# Fitting an antibody to the strands and loops of IF-3

This site on translation initiation factor IF-3 from Lactobacillales mixes charged side chains, glutamines and exposed backbone with hydrophobic patches. A binder must cover the oily surface while replacing the hydrogen bonds that buried polar groups would otherwise make with water.

Target sequence, possibly a single domain: MFSRKNNEGVKTIAKKDLFINNEIRVREVRLIGLDGEQLGIKPLAQAQAIADDANVDLVLIQPQATPPVARIMDYGKFKFEYQKKQKNNVRSKALLPLKKSV

Starting antibody Fv: VH: QVQLVQSGAEVKKPGASVKVSCKASGYTFTKYGINWMRQAPGQGLEWMGWISGNSGETKYADKFQGRVTFTLDTSISTAYMELSRLRSDDTAVYYCARDIKYGSALGYWGQGTLVTVSS VL: DVVMTQSPLSLPVTLGQPASISCRSSQSLLDGIGESQLHWYLQKPGQSPQLLIYKASNRASGVPDRFSGSGSGTDFTLKISRVEAEDVGVYYCMQTVQDPYTFGQGTKLEIK

A model of the two together, with the target as the first chain:
């Protein structure tokens, strides 16, 4: 028998919907681009426009940082890939060897 | 190359104020914030707060709220920290720092400014 | 506030031997996409802090590969595989997941 590993980081992502697009209520953000590179501090409206131009979402990934951090990304794809990763982890844990030896 | 160059050491009496400058070069100043830290002699690092290069918005750690003011002069790419009503336990090296390109880690630090408060 | 606790606070090491420093946070340092906002610094005697590791495990530019970081969420480790004389100084962990940003107390590494 095996116990579910405490994936604190994974659980946090799984339990938490991130604020996106018009749900974001800050004046400015540190903006992370599609490639993970920082685009600098942007007023919220400008950050949203960049996401809109790229046809993706503006996603608030560190709401309590200074300034808050947002990332340009396909949020639907992120959630789908996250949920798929969770299902694979459950299947992998089910393969733990039986305790019995012969 | 990113550089942060701070003003020189200062000696102050209790009750006075000090203003430390931090001149930035090698990047677009308004794209990043400036963080301020201090370190008392033989002690650890303490975050004092931050100022946005883009908007001038400030955030102060609660311990310094009401005594510290951060300002900018974007025309010369310079940030300032002013600490008022100085006491002997404000004796410290004060640092400015900017975050790295790929995160919020503080990758670029000024050389530090020793502020000595003595009666 | 997020409390950052380092151990040990004093670390005498024989030259050429490995060293390991622990950092523990009072709450999770994971951001919304599962990255740990935990960073390691070295402050050499008389110098400003220098970034060694960002986001738990990424070496900063120019940092030798004998430095490595590991951990996630609340428990983190900095390892030096073979300590050199230039590694002497005080090591700090720092979190930037939320303000106020906070540092560990520091670990003083010295050659014994």
């Amino acid at each position: 028998m095996f116990s579910r590993k405490n994936n604190e980081g994974v659980k946090t992502i799984a339990k938490k919907d991130l604020f996106i697009n018009n749900e974001i209520r800050v004046r400015e953000v540190r903006l992370i681009g599609l490639d993970g590179e920082q685009l600098g501090i942007k007023p919220l409206a400008q950050a949203q426009a960049i996401a809109d131009d790229a046809n993706v979402d503006l996603v608030l990934i560190q709401p309590q940082a200074t300034p808050p951090v947002a990332r340009i990304m396909d949020y639907g794809k992120f959630k789908f890939e996250y949920q798929k990763k969770q299902k694979n982890n459950v299947r992998s844990k089910a393969l733990l060897p039986l305790k019995k030896s012969v | 190359q990113v550089q942060l160059v701070q003003s020189g050491a200062e000696v102050k009496k209790p009750g006075a104020s000090v203003k430390v400058s931090c001149k930035a070069s090698g990047y677009t100043f308004t794209k990043y914030g400036i963080n301020w830290m201090r370190q008392a002699p033989g002690q650890g690092l303490e975050w004092m707060g931050w100022i946005s290069g883009n908007s001038g918005e400030t955030k102060y750690a609660d311990k310094f709220q009401g005594r510290v003011t951060f300002t900018l002069d974007t025309s010369i790419s310079t940030a300032y920290m002013e600490l008022s009503r100085l006491r002997s336990d404000d004796t410290a090296v004060y640092y400015c720092a900017r975050d790295i390109k790929y995160g919020s880690a503080l990758g670029y630090w000024g050389q530090g400014t020793l502020v000595t408060v003595s009666s | 506030d997020v409390v950052m606790t380092q151990s040990p606070l004093s670390l005498p090491v024989t030259l050429g031997q490995p060293a390991s420093i622990s950092c523990r946070s009072s709450q999770s340092l994971l951001d919304g996409i599962g990255e740990s906002q935990l960073h390691w610094y070295l402050q050499k005697p008389g110098q400003s802090p220098q970034l060694l590791i960002y986001k738990a495990s990424n070496r900063a530019s120019g940092v030798p590969d004998r430095f490595s970081g590991s951990g996630s969420g609340t428990d983190f480790t900095l390892k030096i595989s073979r300590v050199e004389a230039e590694d002497v100084g005080v090591y700090y962990c720092m979190q930037t997941v939320q303000d106020p940003y906070t540092f560990g107390q520091g670990t003083k590494l010295e050659i014994k």

All structures here are computer models, and the effects on binding are predicted from them, not measured. Binder residues are labelled heavy or light and numbered sequentially along each chain, not by an antibody scheme. Each variant is built on the best design so far, called the template.

## 1. Heavy Y102→V/S104→R

Heavy Y102→V/S104→R is predicted to make the binder far less sticky. In the template, heavy Y102 rests against target G36 and E37, while heavy S104 grazes target R30 and Q62. The variant has no reliable pose, but losing the ring or bringing positive charge toward target R30 could be responsible.

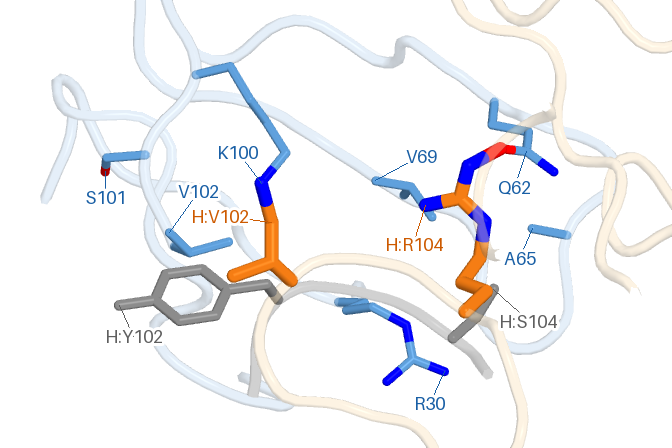
Heavy Y102→V/S104→R near target R30, Q62 and V69, with old side chains gray, new ones orange and target residues blue. The close-ups each come from a single predicted structure, whose polar contacts are dashed; the text counts only contacts that most of the models share.

## 2. Heavy G103→L/light S28→D

With heavy G103→L/light S28→D, modelled binding is far weaker than in the template. Heavy G103 lies at the edge of contact with target R30 and Q38, whereas light S28 has no consistent partner. Leucine may crowd the glycine's position, though the variant cannot be placed with confidence.

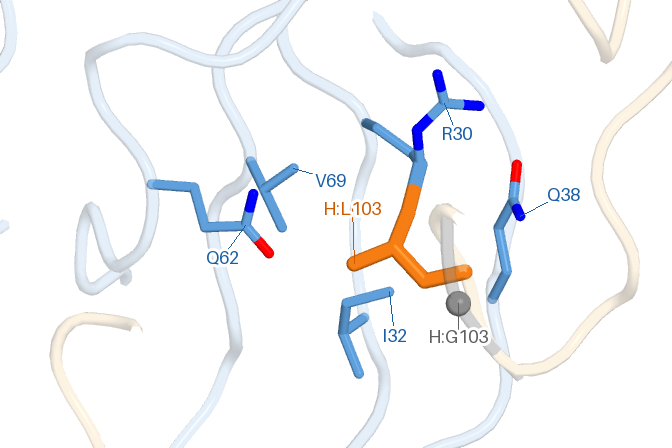
Heavy G103→L with target R30, I32 and Q38.

## 3. Heavy K101→R/light Y101→A

The binder carrying heavy K101→R/light Y101→A is expected to underperform the template. Heavy K101 forms a salt bridge with target E37 and a backbone hydrogen bond with target Q38, and light Y101 bonds to the backbone of target T66. Arginine keeps the charge but changes its geometry, while alanine removes ring and hydroxyl. Without a dependable pose, either could be at fault.

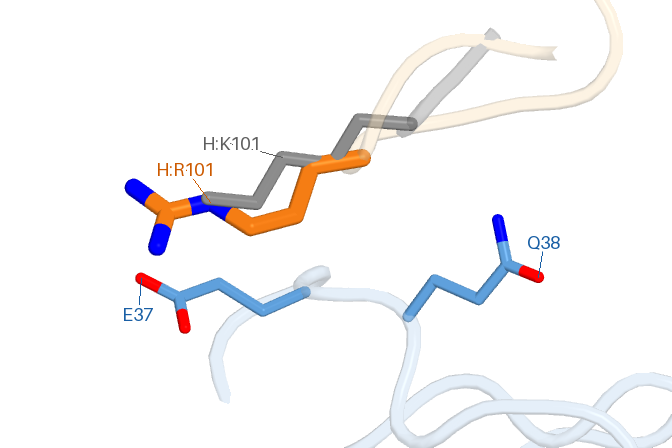
Heavy K101→R with target E37 and Q38.

## 4. Heavy G103→E/light L30→I

Set against the template, heavy G103→E/light L30→I is a far weaker predicted binder, with no trustworthy pose. Light L30 makes no regular contact, so suspicion falls on heavy G103. Glutamate might seem a natural partner for target R30, but this position may lack room for a side chain.

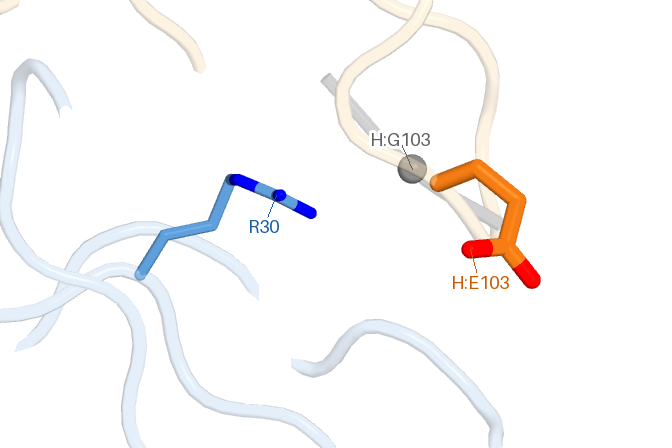
Heavy G103→E with target R30.

## 5. Heavy K31→D

Heavy K31→D brings a large predicted gain and becomes the template. Both lysine and aspartate lie against target G40 and pair backbones with target I41, and heavy N54 actually loses its hydrogen bond to target E28. The contacts therefore do not explain the gain. One possibility is that negative charge better suits a strand carrying target K42.

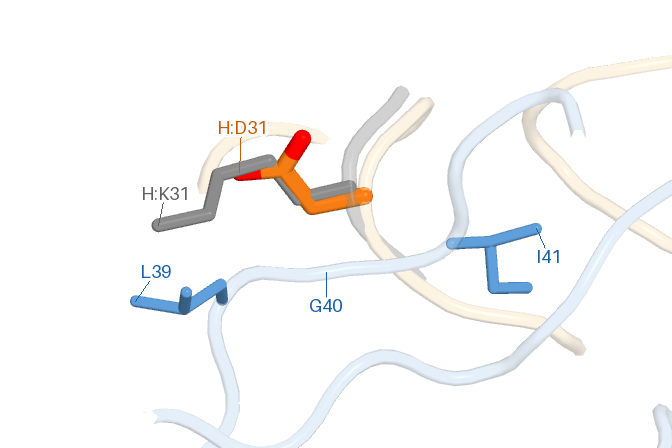
Heavy K31→D with target L39, G40 and I41.

## 6. Heavy N54→Q/E57→T

Heavy N54→Q/E57→T leaves predicted binding about the same, so the template stays. The longer heavy Q54 keeps contact with target I41 and reaches target P43. Heavy T57 removes a like-charge encounter with target E28 but gives up a salt bridge to target R27, so these effects may cancel. The backbone of light G32 also gains a hydrogen bond to target K16.

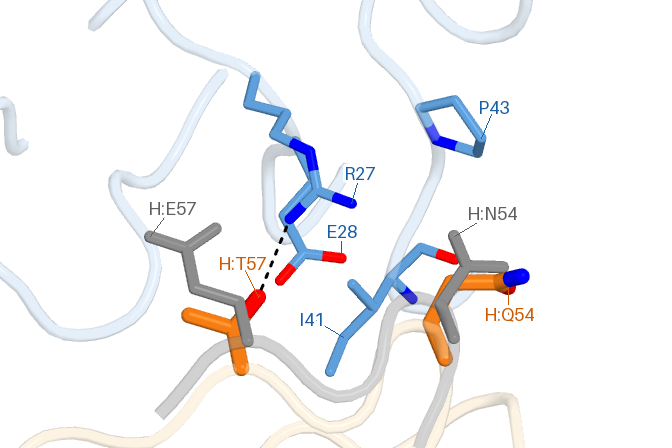
Heavy N54→Q/E57→T with target R27, E28, I41 and P43.

## 7. Heavy K101→S/light G32→L

In the heavy K101→S/light G32→L variant, computed binding is weaker. Heavy S101 loses the backbone bond to target Q38, and heavy D31 slips off target G40. Light L32 keeps its backbone bond to target I61 and adds packing against target L18, I61 and P63. Either mutation could account for the decline.

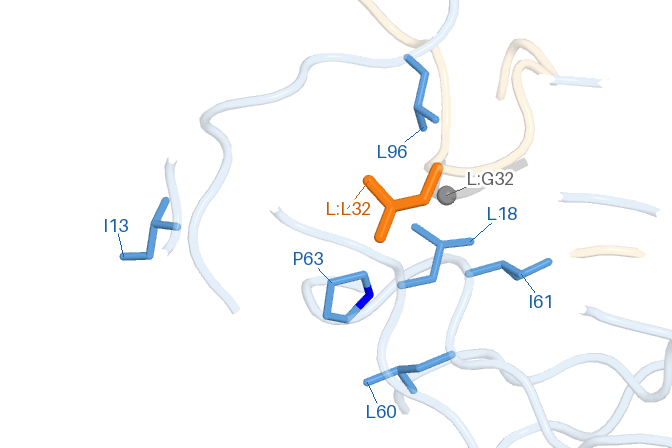
Light G32→L with target L18, I61 and P63.

## 8. Light G32→L

Carrying light G32→L alone, the binder is predicted to underperform the template. Leucine again meets target L18, I61 and P63, and its backbone gains a bond to target K16, but heavy G103 loses its backbone bond to target R30. The added bulk may shift how the antibody sits. Extra contact in one loop need not help the whole interface.

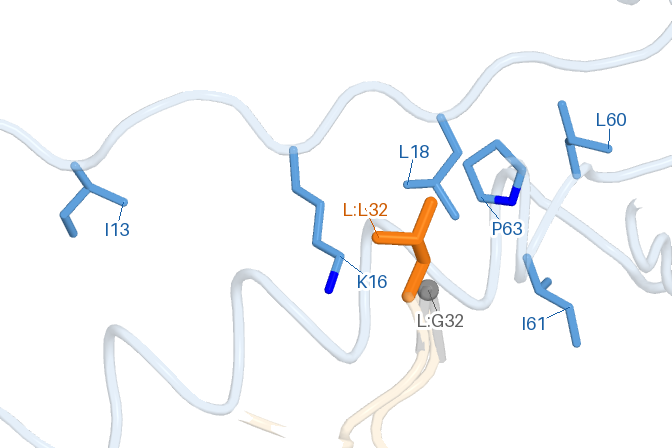
Light G32→L with target K16, L18, I61 and P63.

## 9. Light D31→F

Compared with the template, light D31→F is a far weaker binder in the model. The aspartate sits against target Q62, and the variant has no convincing pose. A large hydrophobic ring probably fits poorly beside this polar amide, or the aspartate may help shape its own loop.

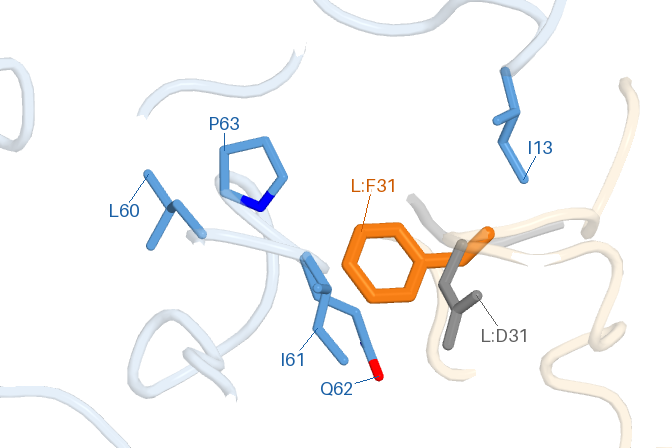
Light D31→F, laid onto the earlier design's pose, with target I61, Q62 and P63.

## 10. Heavy S55→R/D99→S

The predicted consequence of heavy S55→R/D99→S is weaker binding. Heavy R55 trades serine's hydrogen bond to target E28 for a position near the similarly charged target R27. Heavy S99 hydrogen-bonds to target Q38, as does the heavy G103 backbone, but the salt bridge to target R30 is gone. Both mutations plausibly worsen the charge match.

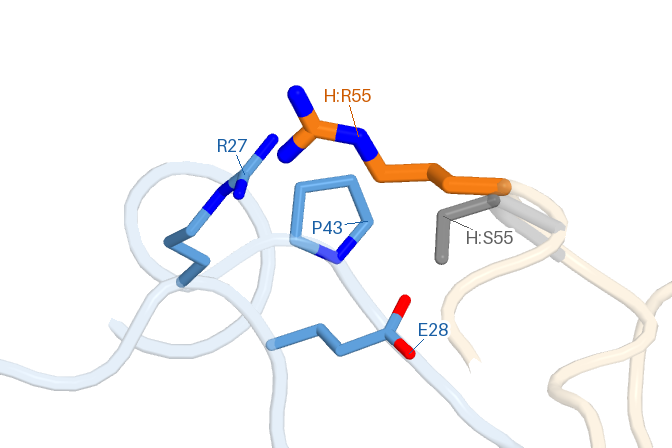
Heavy S55→R with target R27, E28 and P43.

## 11. Heavy D31→N/G53→A

Heavy D31→N/G53→A is expected to render the binder far less sticky. Heavy N31 keeps the backbone bond to target I41 but leaves target G40, and heavy G103 loses its bond to target R30. Neither residue at heavy 53 holds a lasting contact. Losing the negative charge may matter, in line with variant 5, but alanine could also distort its loop.

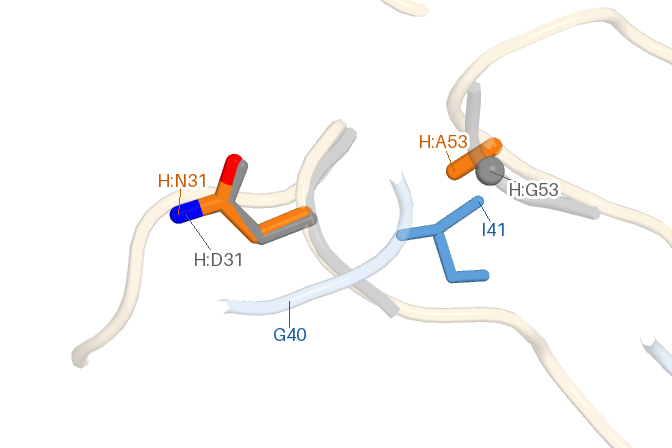
Heavy D31→N/G53→A with target G40 and I41.

## 12. Heavy G103→E/light G32→D

With heavy G103→E/light G32→D, predicted binding is far weaker, and no reliable pose emerges. In the template both glycines bond through their backbones, heavy G103 to target R30 and light G32 to target I61. Every replacement tried at either position accompanies a loss, suggesting that these close approaches need glycine's small size or flexibility.

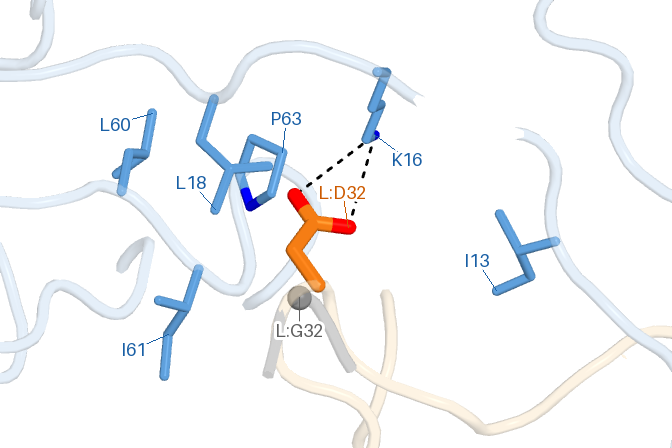
Light G32→D with target K16, L18 and I61.

## 13. Heavy N54→Y/light D99→G

The binder carrying heavy N54→Y/light D99→G outperforms the template in predicted binding and replaces it. Heavy Y54 covers target P43 as well as I41. Light G99 keeps the backbone bond to target Q64 but loses aspartate's hydrogen bond to target T66. Glutamine at heavy 54 also reaches that proline, without a net gain, so the benefit may come from the broader aromatic face, from the glycine, or from both.

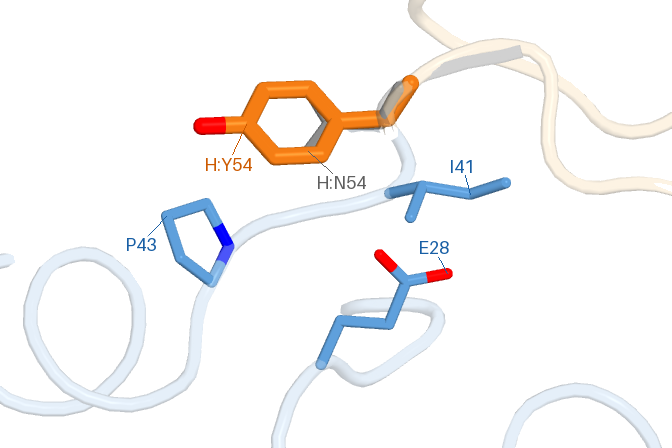
Heavy N54→Y with target E28, I41 and P43.

## 14. Heavy K101→F

Against the new template, heavy K101→F is a weaker predicted binder. Lysine's salt bridge to target E37 and backbone bond to target Q38 disappear, and phenylalanine only brushes target G36 and Q38. Neighbouring heavy Y102 also loses its packing against target E37. This acidic loop appears to prefer a flexible, positive partner.

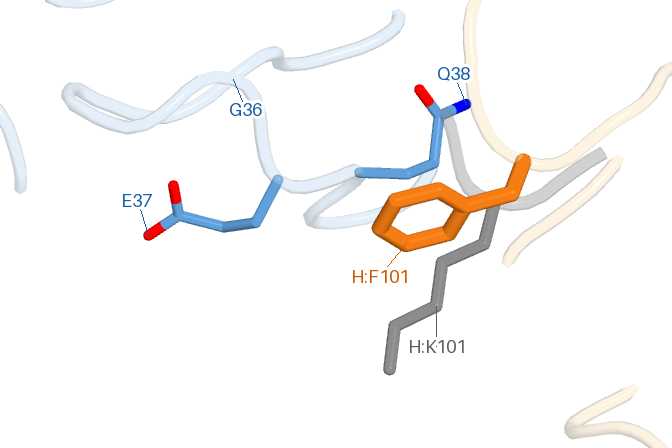
Heavy K101→F with target G36, E37 and Q38.

## 15. Heavy W50→T/S104→W

Heavy W50→T/S104→W yields a computed gain in binding and is kept. Where serine makes only glancing contact, heavy W104 lies against target R30, I61, Q62 and V69. The smaller heavy T50 retains target T66 but releases target P67.

Hydrogen bonds rearrange too. Heavy Y102 gains one to target E37, heavy G103 to target Q38 and light G32 to target Q62, while light Q37 and light T96 lose theirs to that same glutamine. Tryptophan probably fills an underused, partly hydrophobic space, although neither mutation is tested alone.

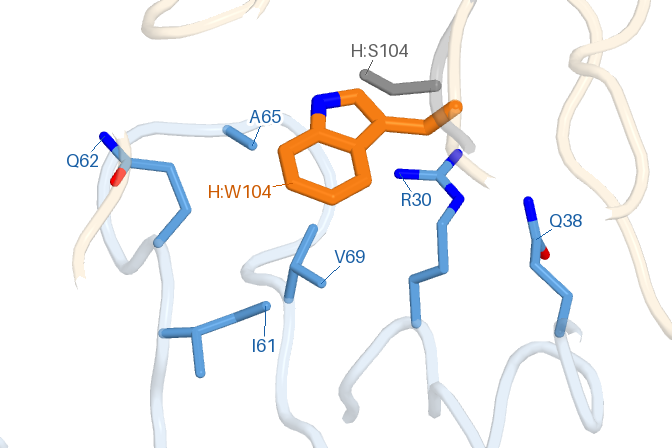
Heavy S104→W, with the old binder laid onto the new pose, near target R30, I61, Q62 and V69.

## What this target wants

The best design carries heavy K31→D/W50→T/N54→Y/S104→W and light D99→G, and is predicted to bind far better than the start.

Final sequence: VH: QVQLVQSGAEVKKPGASVKVSCKASGYTFTDYGINWMRQAPGQGLEWMGTISGYSGETKYADKFQGRVTFTLDTSISTAYMELSRLRSDDTAVYYCARDIKYGWALGYWGQGTLVTVSS VL: DVVMTQSPLSLPVTLGQPASISCRSSQSLLDGIGESQLHWYLQKPGQSPQLLIYKASNRASGVPDRFSGSGSGTDFTLKISRVEAEDVGVYYCMQTVQGPYTFGQGTKLEIK

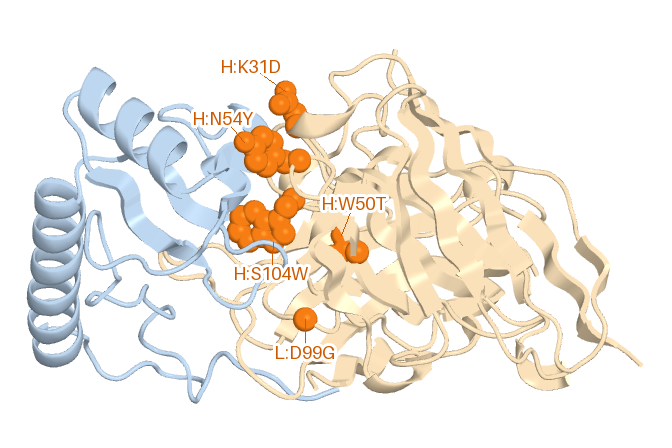
The final complex, with the target pale blue, the binder pale orange and side chains that differ from the start as orange spheres.

The predictions favor a binder that pairs backbones with target Q38, I41, I61 and Q64 and matches the nearby charges. Single mutations give the clearest support to aspartate at heavy 31, lysine at heavy 101 facing target E37, and aspartate at light 31 beside target Q62. Paired mutations suggest keeping heavy D99 opposite target R30 and heavy S55 beside target E28.

Aromatic bulk appears welcome at heavy 54, over target I41 and P43, and at heavy 104, against target I61 and V69, though each arrives with a second mutation. Light I33, never varied, covers hydrophobic target I61, M73 and F78.

The models favor keeping glycine at light 32 and probably at heavy 103. They disfavor phenylalanine at light 31 or heavy 101 and, less certainly, arginine near target R27 or R30.